Mutations in an antibody Fv designed against a Polaromonas tetratricopeptide repeat protein

The target was a tetratricopeptide repeat-containing protein from Polaromonas sp. YR568, or possibly one domain of it.

Target sequence: MAPGDFYMLGSLQAEMKKIEPAIHSLEHEIQLSLTLSESYYLCSSAIILASLLIEAGDIPEAKKILKLVDPGEGGFIPHVGYKTKVELLARVEEKLKK

Starting Fv, numbered sequentially along each chain: VH: QVQLVQSGAEVKKPGSSVKVSCKASGGTFSQFIISWVRQAPGQGLEWMGWIALLYGFTNYAQKFQGRVIITADESSNTAYMELNSLKSEDTAVYYCAKPLIVDDPYGTYPSPGLLGIWGQGTMVTVSS VL: DIVLTQTPLSLPVSLGDQASISCRSSQSLEDSSGNIYLHWYLQKPGQSPKLLIYKASNRASGVPDRFSGSGSGTDFTLKISRVEAEDLGVYFCSQGRFLRPTTFGAGTKLELK

Predicted complex (target, then binder):
């Protein structure tokens, strides 16, 4: 498996609504990326993973993952569309107020 | 070959803080993940958290969230674990550890839960 | 958090015996890609833990082939075919996946009868 393979798999699994497998695949891509000085898939994987965690109610983990995303960055999320870090943090706050 | 050498034993009073150091030699420190695990006398192992140095990314066990701070200084190849508001049940040996790099059909990657290299441990005693 | 239950907690043996240690997990430690994140450590008296077996069945560097690990899902076993004096100590199973809490079993003390 090369860098990005788990991102592609996780994105596909999210598209197919296989939520737990998608989470696991995206976590694996991020785990790989944390020791690479350059990774095109770190931000993309973090964005999708954070969105999946937010909707699953795992707010502490979603906030942790979003620390990997620079301000102003974002990415495409299956069934949701393009979202930025700021938009996902706003969603986190929505979930906390319930 | 990577080695981890920790700071010496400490005796602390309840309510104080301790900061244990973990100096790495070998490898490329900026790419390390450093985990912290403790062991109370006669007890099992308890994971506290880790830091991925390249991104400054930390992951803490919920039990220690708010009391533990894991940091690193790349200029000295040293990671630190600070535990605040010490209680007697915090008396333990504190270990730093580094994940192995897994090389399998899925690729080459660190596994933060797979601790292949351990420091020698630092005894922290909390007593009045 | 995933709870790991080791049995037995104490395992008295004679040198040359076969030894078997069980680790049961409250949740599967196998993902959909077949990765297993169950590991075994040995801690000898006065020493740091040392990695023995990783990913259920892989021996770490320098570990003798009398050690073997097996299992999948929630049930895992460490076996020592012929116990030697240097094998005495406390064995821990552990699990850890990225972003999830790492947890350890309570340990199994392998000791002489």
């Amino acid at each position: 498996m090369a860098p990005g393979d788990f991102y592609m798999l996780g994105s596909l699994q999210a598209e197919m609504k296989k939520i737990e497998p998608a989470i696991h695949s995206l976590e694996h891509e991020i785990q790989l990326s944390l020791t690479l000085s350059e990774s095109y898939y770190l931000c993309s994987s973090a964005i999708i993973l954070a969105s999946l965690l937010i909707e699953a109610g795992d707010i502490p983990e979603a906030k942790k993952i979003l620390k990997l995303v620079d301000p102003g960055e974002g990415g495409f999320i299956p069934h949701v569309g393009y979202k930025t870090k700021v938009e996902l943090l706003a969603r986190v706050e929505e979930k906390l107020k319930k | 070959q990577v080695q981890l050498v920790q700071s010496g034993a400490e005796v602390k009073k309840p309510g104080s803080s301790v900061k244990v150091s973990c100096k790495a030699s070998g490898g490329t420190f900026s790419q390390f993940i450093i985990s912290w695990v403790r062991q109370a006398p006669g007890q099992g192992l308890e994971w506290m958290g880790w830091i991925a140095l390249l991104y400054g990314f930390t992951n803490y066990a919920q039990k220690f969230q708010g009391r533990v701070i894991i940091t690193a200084d790349e200029s000295s190849n040293t990671a630190y674990m600070e535990l605040n508001s010490l209680k007697s049940e915090d008396t333990a040996v504190y270990y730093c550890a580094k994940p192995l790099i897994v090389d399998d059909p899925y690729g080459t990657y660190p596994s933060p839960g797979l601790l292949g290299i351990w420091g020698q441990g630092t005894m922290v005693t909390v007593s009045s | 958090d995933i709870v790991l239950t080791q049995t037995p907690l104490s395992l008295p043996v004679s040198l040359g015996d076969q030894a078997s240690i069980s680790c049961r997990s409250s949740q599967s430690l196998e993902d959909s890609s077949g990765n297993i994140y169950l590991h075994w450590y040995l801690q000898k008296p006065g020493q740091s833990p040392k990695l023995l077996i990783y990913k259920a069945s892989n021996r770490a560097s320098g570990v003798p082939d009398r050690f073997s690990g097996s299992g999948s899902g929630t049930d895992f076993t460490l076996k020592i075919s012929r116990v030697e004096a240097e094998d005495l100590g406390v064995y821990f199973c552990s699990q850890g996946r990225f972003l999830r809490p790492t947890t350890f079993g309570a340990g199994t003390k392998l000791e002489l009868k």

Every structure and binding outcome below came from prediction, and none from measurement.

1. Heavy T58D, in CDR-H2, was predicted to strengthen binding. Neither threonine nor aspartate held a lasting contact with the target, so any benefit was presumably indirect. Elsewhere, heavy Y109 gained a hydrogen bond to target H28, and heavy Q31 and Y106 met target T35 and L9, respectively. Light R97 lost target H24, and light R100 lost its salt bridge to target E27. This candidate became the template, the design on which further mutations were made.

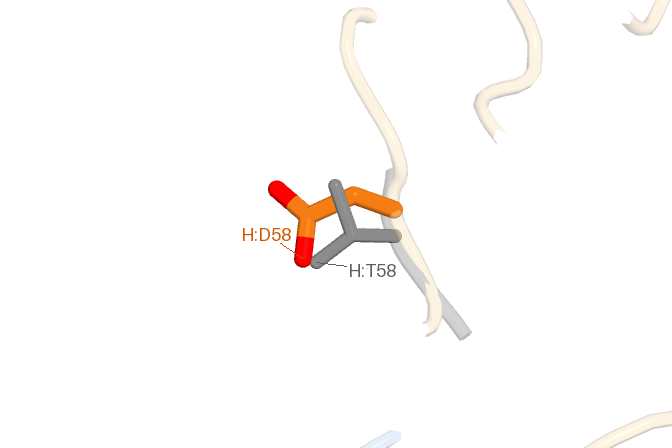
Heavy T58D, with the old side chain in gray and the new in orange; target residues, blue in the close-ups, are too distant to appear here. Here and below, any dashes link polar atoms that lie close in one sampled model; a bond that most other predictions lack is treated as absent in the text.

2. The predicted effect of heavy P110V, in CDR-H3, was strongly negative. Proline had rested against target Q31 and T35, whereas valine lay against L32 and T35. Heavy Q31 lost target T35, and heavy L54 and Y55 both lost their contacts with target L36. Removing the rigid proline may have shifted how the loops sat in this template, which was left unchanged.

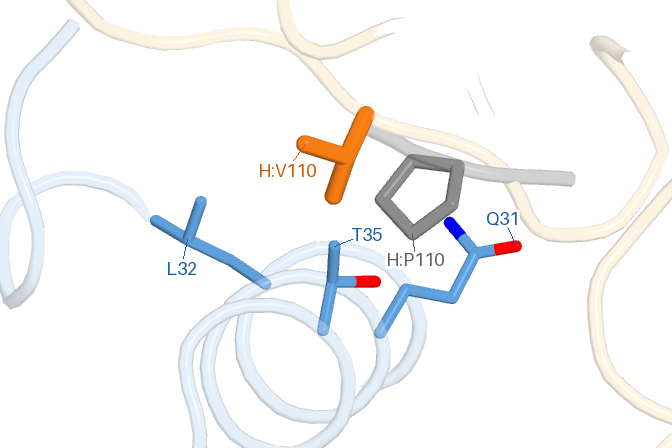
Heavy P110V with target Q31, L32 and T35.

3. With heavy Y55N, light D31T and light L99F together, predicted binding was much weaker, and the Fv could not be placed reliably. In the template, heavy Y55 (CDR-H2) had touched target L34 and L42 and hydrogen-bonded to the L36 backbone. Light D31 (CDR-L1) had bonded to target H24, while light L99 (CDR-L3) had lain against target E61 and I65, its backbone bonded to K64. The loss could not be assigned to one mutation, and none was kept.

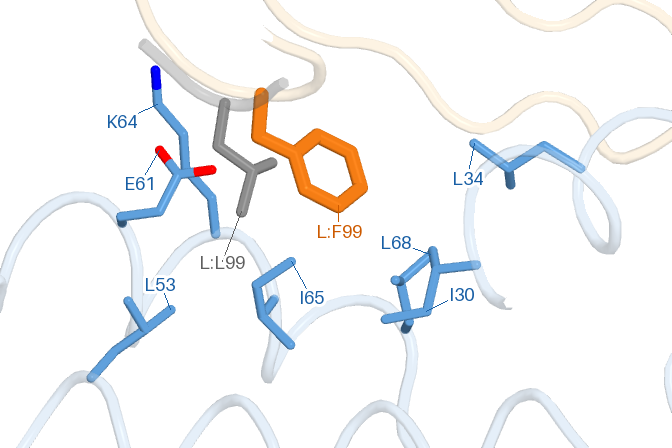
Light L99F among target I30, L34, L53, E61, K64, I65 and L68.

4. Heavy F57M, in CDR-H2, was computed to be highly unfavorable and was discarded. The phenylalanine had sat against target L34, K64 and L68, but with methionine no dependable complex emerged. Both side chains are hydrophobic, which suggested that this site needed the broad, rigid ring as well as a nonpolar surface.

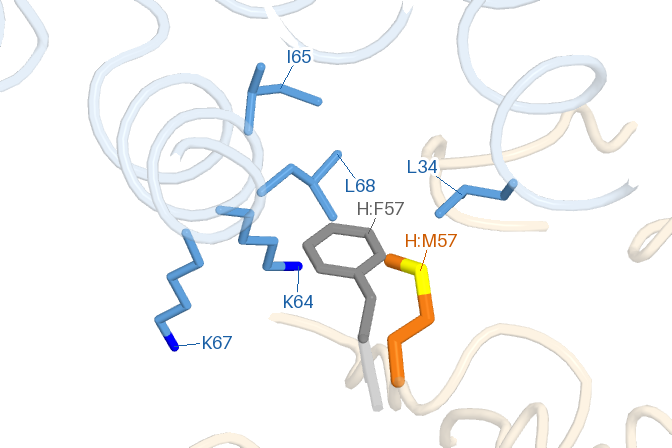
Heavy F57M near target L34, K64, I65, K67 and L68.

5. Pairing heavy Y109F with heavy P110R in CDR-H3 was expected to hurt binding severely, and left the binding geometry uncertain. Heavy Y109 had contacted target F6, H28 and Q31, with a hydrogen bond to H28 that a phenylalanine side chain cannot make. Arginine put a long, charged group where proline had fitted against target Q31 and T35. Either change could have been responsible, and both were dropped.

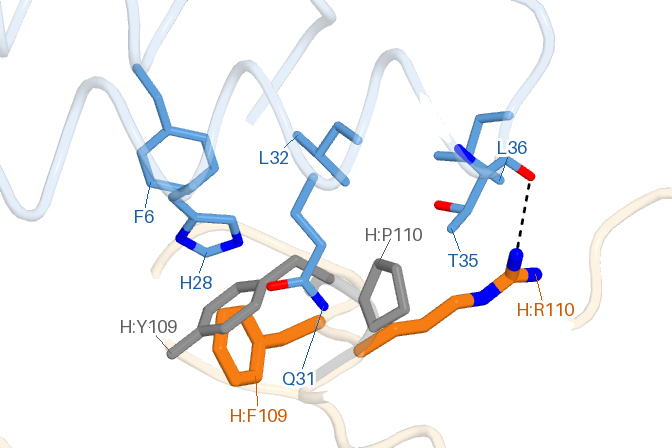
Heavy Y109F and P110R with target F6, H28, Q31, L32, T35 and L36.

6. Light R97S, in CDR-L3, was predicted to weaken binding greatly. The arginine had formed a salt bridge with target E27, which a short, neutral serine could not replace. No trustworthy arrangement of the complex was found, so that charge pair may have helped to orient this template. The arginine stayed.

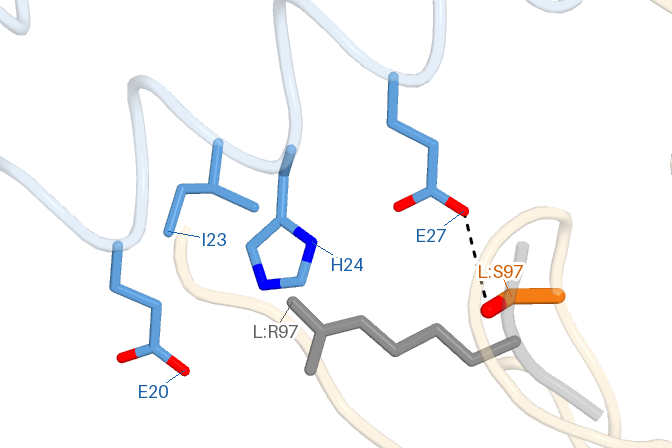
Light R97S beside target E20, I23, H24 and E27.

7. For light R97K combined with light L99F, the predicted effect was very negative, again without a reliable placement. Lysine preserved the charge that had paired with target E27, though not arginine's flat, multiply hydrogen-bonding tip. Phenylalanine added bulk where leucine had met target E61, K64 and I65. Since light L99F was never tried alone, the result did not show whether lysine could stand in for arginine. The template was retained.

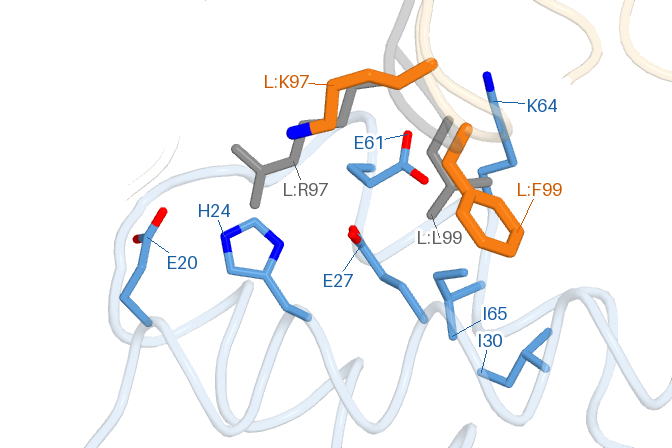
Light R97K and L99F with target E20, H24, E27, I30, E61, K64 and I65.

8. Predicted binding was weaker with heavy Y55F. The ring still lay against target L34 and L42, but the hydrogen bond to the target L36 backbone disappeared along with the hydroxyl. This clean comparison suggested that the position benefited from a polar contact in addition to its hydrophobic ones. The mutation was not adopted.

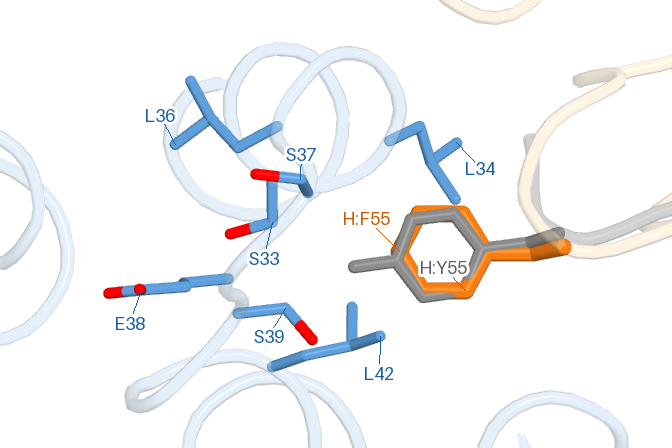
Heavy Y55F near target L34, L36, S37 and L42.

9. Heavy L54V together with light R100Y was computed to be unfavorable. In CDR-H2, leucine had reached target L36 and S37, while the shorter valine only grazed S37. In CDR-L3, tyrosine stayed against target E61 and hydrogen-bonded to D58, but gave up arginine's salt bridges to those acidic residues. Heavy F57 picked up target I65. Lost reach and lost charge were both plausible causes, and the pair was set aside.

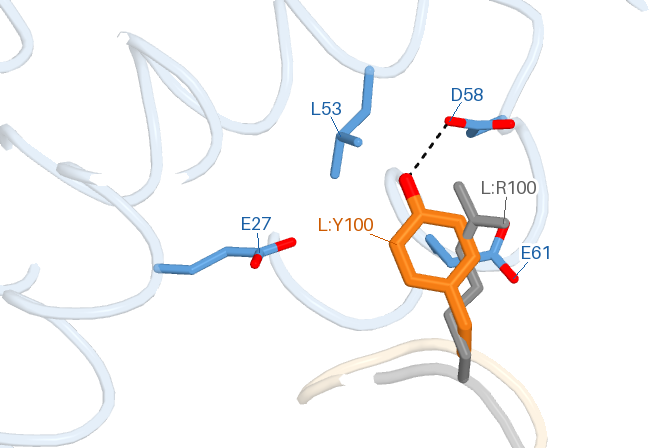
Light R100Y with target E27, L53, D58 and E61.

10. On its own, light R100S was expected to hurt binding badly, and the model gave no convincing complex. Serine had neither the length to lie along target E61 nor the charge to pair with D58 and E61. The result pointed to a preference for a long, basic side chain at this acidic patch, and the arginine was kept.

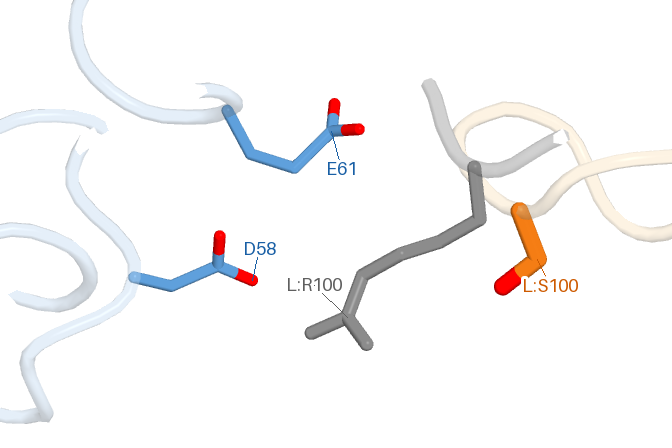
Light R100S facing target D58 and E61.

11. A candidate carrying heavy Y55I, heavy D104N and light S32V was predicted to weaken binding. Isoleucine kept target L34 but lost L42 and the bond to the L36 backbone. In CDR-H3, heavy N104 gave up the aspartate's faint contact with target H28. In CDR-L1, light V32 settled against target P21 and H24, where serine had only brushed E20 and P21. Heavy L54 also traded target S37 for L34. The losses at heavy position 55 echoed candidate 8, although their share could not be isolated. The template stood.

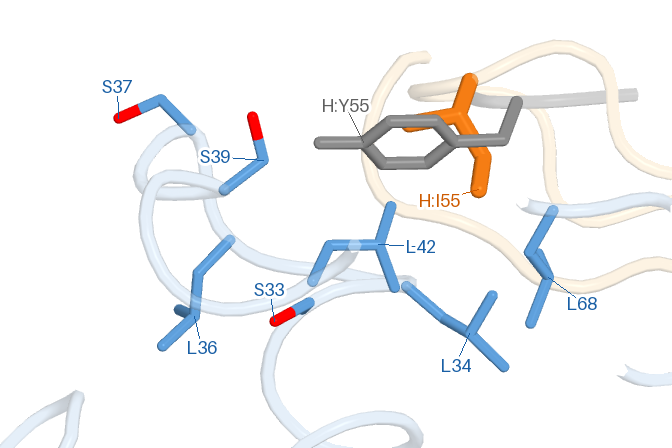
Heavy Y55I near target L34, L36, L42 and L68.

12. Heavy Y55K, P99Q and P110V together had a positive predicted effect. Lysine gave up the tyrosine's contacts with target L34 and L36, but ran alongside L42 and L68 and ended in a salt bridge with D70. Heavy L54 moved from target L36 onto L34 and L42, perhaps compensating for the missing ring. In CDR-H3, heavy Q99 lightly touched target T35, where proline had made no stable contact. Heavy V110 preserved the proline's contacts with target Q31 and T35, unlike in candidate 2, so its effect appeared to depend on the accompanying mutations. No single change could be credited, and all three entered the new template.

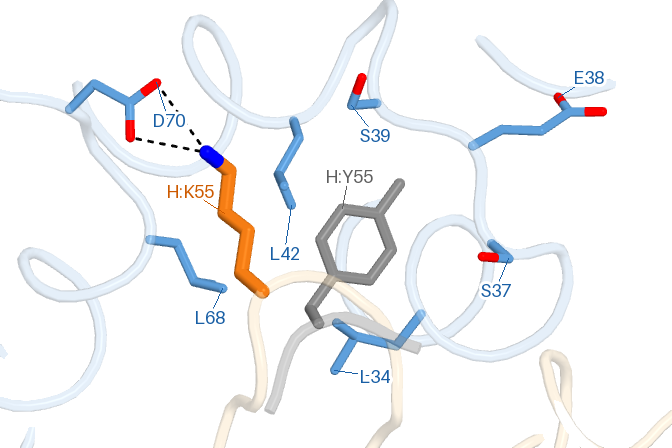
Heavy Y55K with target L34, L42, L68 and D70.

13. Predicted binding was far weaker after heavy Q31L, V110K and P112N, with no well-defined complex. Heavy Q31, in CDR-H1, had contacted target T35 and L36. In CDR-H3, heavy V110 had met target Q31 and T35, and heavy P112 had met target Q31. As in candidate 5, a long, basic residue at heavy position 110 accompanied a large predicted loss, but the other mutations clouded that inference. None was carried forward.

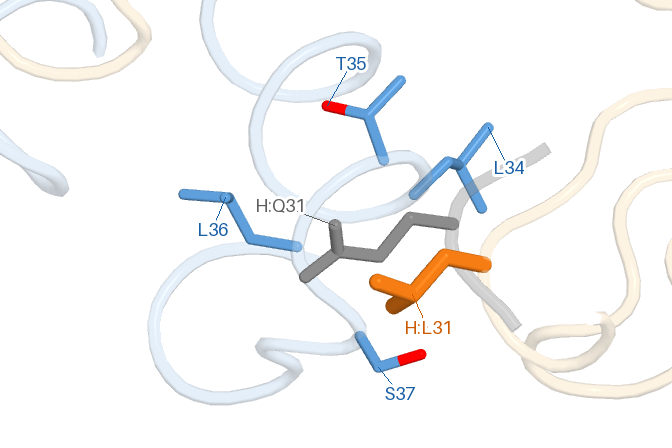
Heavy Q31L beside target L34, T35, L36 and S37.

14. The combination of heavy L54N and light N35L was expected to hurt binding. Asparagine made hydrogen bonds to target S37 and the L34 backbone, but lost the leucine's nonpolar contacts with L34 and L42. The neighboring heavy K55 also lost its salt bridge to target D70. Light position 35, in CDR-L1, engaged the target with neither side chain. The new hydrogen bonds seemed a poor exchange for hydrophobic coverage, though an indirect light-chain effect remained possible. The template did not change.

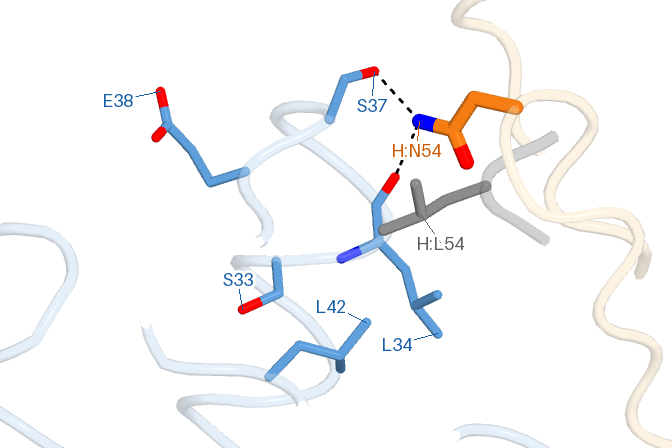
Heavy L54N with target S33, L34, S37 and L42.

15. Heavy D58T with heavy T108I was computed to be favorable. In CDR-H3, threonine had only skimmed target H28, whereas isoleucine nestled against L32 and L36, a good match for its nonpolar side chain. Heavy V110 also gained target L32, and heavy I33 gained T35, while heavy Q31 lost T35 and L36. Restoring heavy T58 removed the salt bridge and backbone hydrogen bond that the aspartate had by then formed with target K67, leaving a slight contact with K64. The added hydrophobic contacts were a plausible source of the gain, although heavy T108I was not isolated. This candidate became the template.

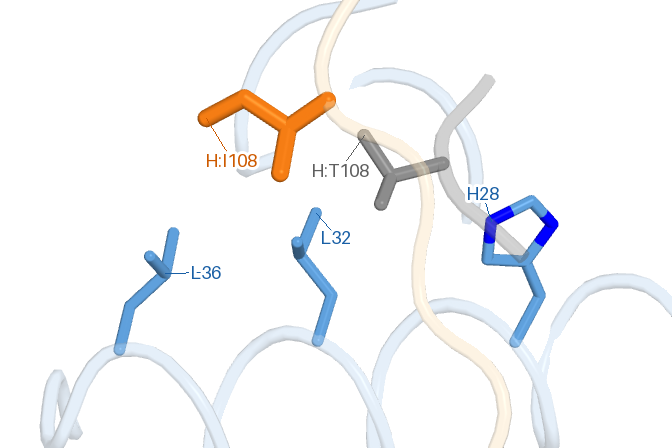
Heavy T108I with target H28, L32 and L36.

16. The joint predicted effect of heavy L54R, heavy F57Y and light R100V was negative. Heavy R54 bonded to the backbone of target S33 and L36, in place of leucine's contacts with L34, S37 and L42. Heavy Y57 kept target L68 but lost L34 and K64. Light V100 made no lasting contact, forfeiting salt bridges with target E27 and D58. Heavy I108 also left target L36 for M1 and P3. Hydrophobic and charged contacts were thus lost together, and the mutations were not retained.

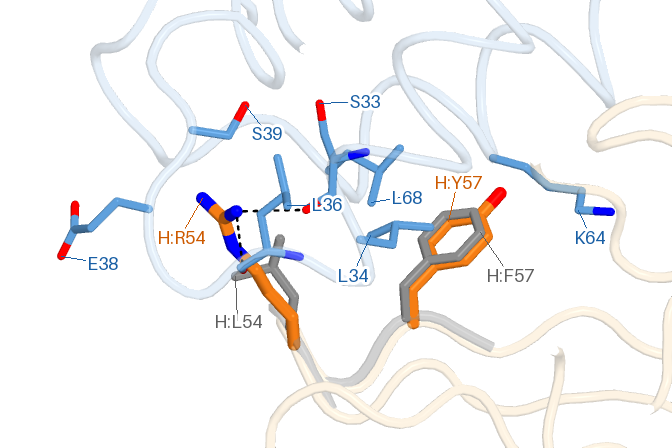
Heavy L54R and F57Y near target S33, L34, L36, K64 and L68.

The best design overall was candidate 15, which differed from the start by heavy Y55K, P99Q, T108I and P110V. Its predicted binding was much stronger than that of the starting Fv, and its interface was modelled with confidence.

Final sequence: VH: QVQLVQSGAEVKKPGSSVKVSCKASGGTFSQFIISWVRQAPGQGLEWMGWIALLKGFTNYAQKFQGRVIITADESSNTAYMELNSLKSEDTAVYYCAKQLIVDDPYGIYVSPGLLGIWGQGTMVTVSS VL: DIVLTQTPLSLPVSLGDQASISCRSSQSLEDSSGNIYLHWYLQKPGQSPKLLIYKASNRASGVPDRFSGSGSGTDFTLKISRVEAEDLGVYFCSQGRFLRPTTFGAGTKLELK

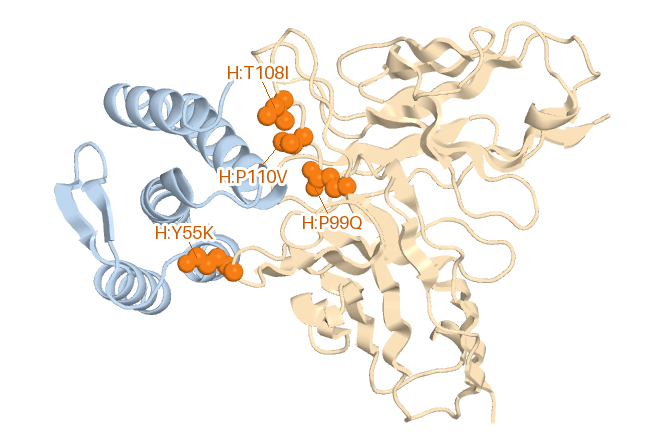
The final complex, with the target in pale blue, the Fv in pale orange and side chains that differ from the start as orange spheres.

The predictions favored hydrophobic coverage of the target's helical surface, with charge pairs around it. Heavy I33, W50, A52, L54 and F57 gathered around target L34, with leucine and phenylalanine the preferred residues at the last two positions. Heavy I108 and V110 covered target L32, T35 and L36 between them, and heavy Q99 hydrogen-bonded to T35. Light F98 and L99 lay along the helix bearing target E27 and Q31. Heavy position 55 appeared to need a long side chain with a polar tip, such as lysine reaching target D70. Arginine was favored at light position 100, facing target E27, D58 and E61, and at light position 97, although the latter held no steady contact in the final model.

The clearest changes to avoid, each unfavorable in prediction when made alone, were methionine at heavy 57, phenylalanine at heavy 55, serine at light 97 or 100, and valine at heavy 110 without its accompanying mutations. On less direct evidence, the predictions also disfavored shorter or polar residues at heavy 54, long basic residues at heavy 110, and phenylalanine at light 99.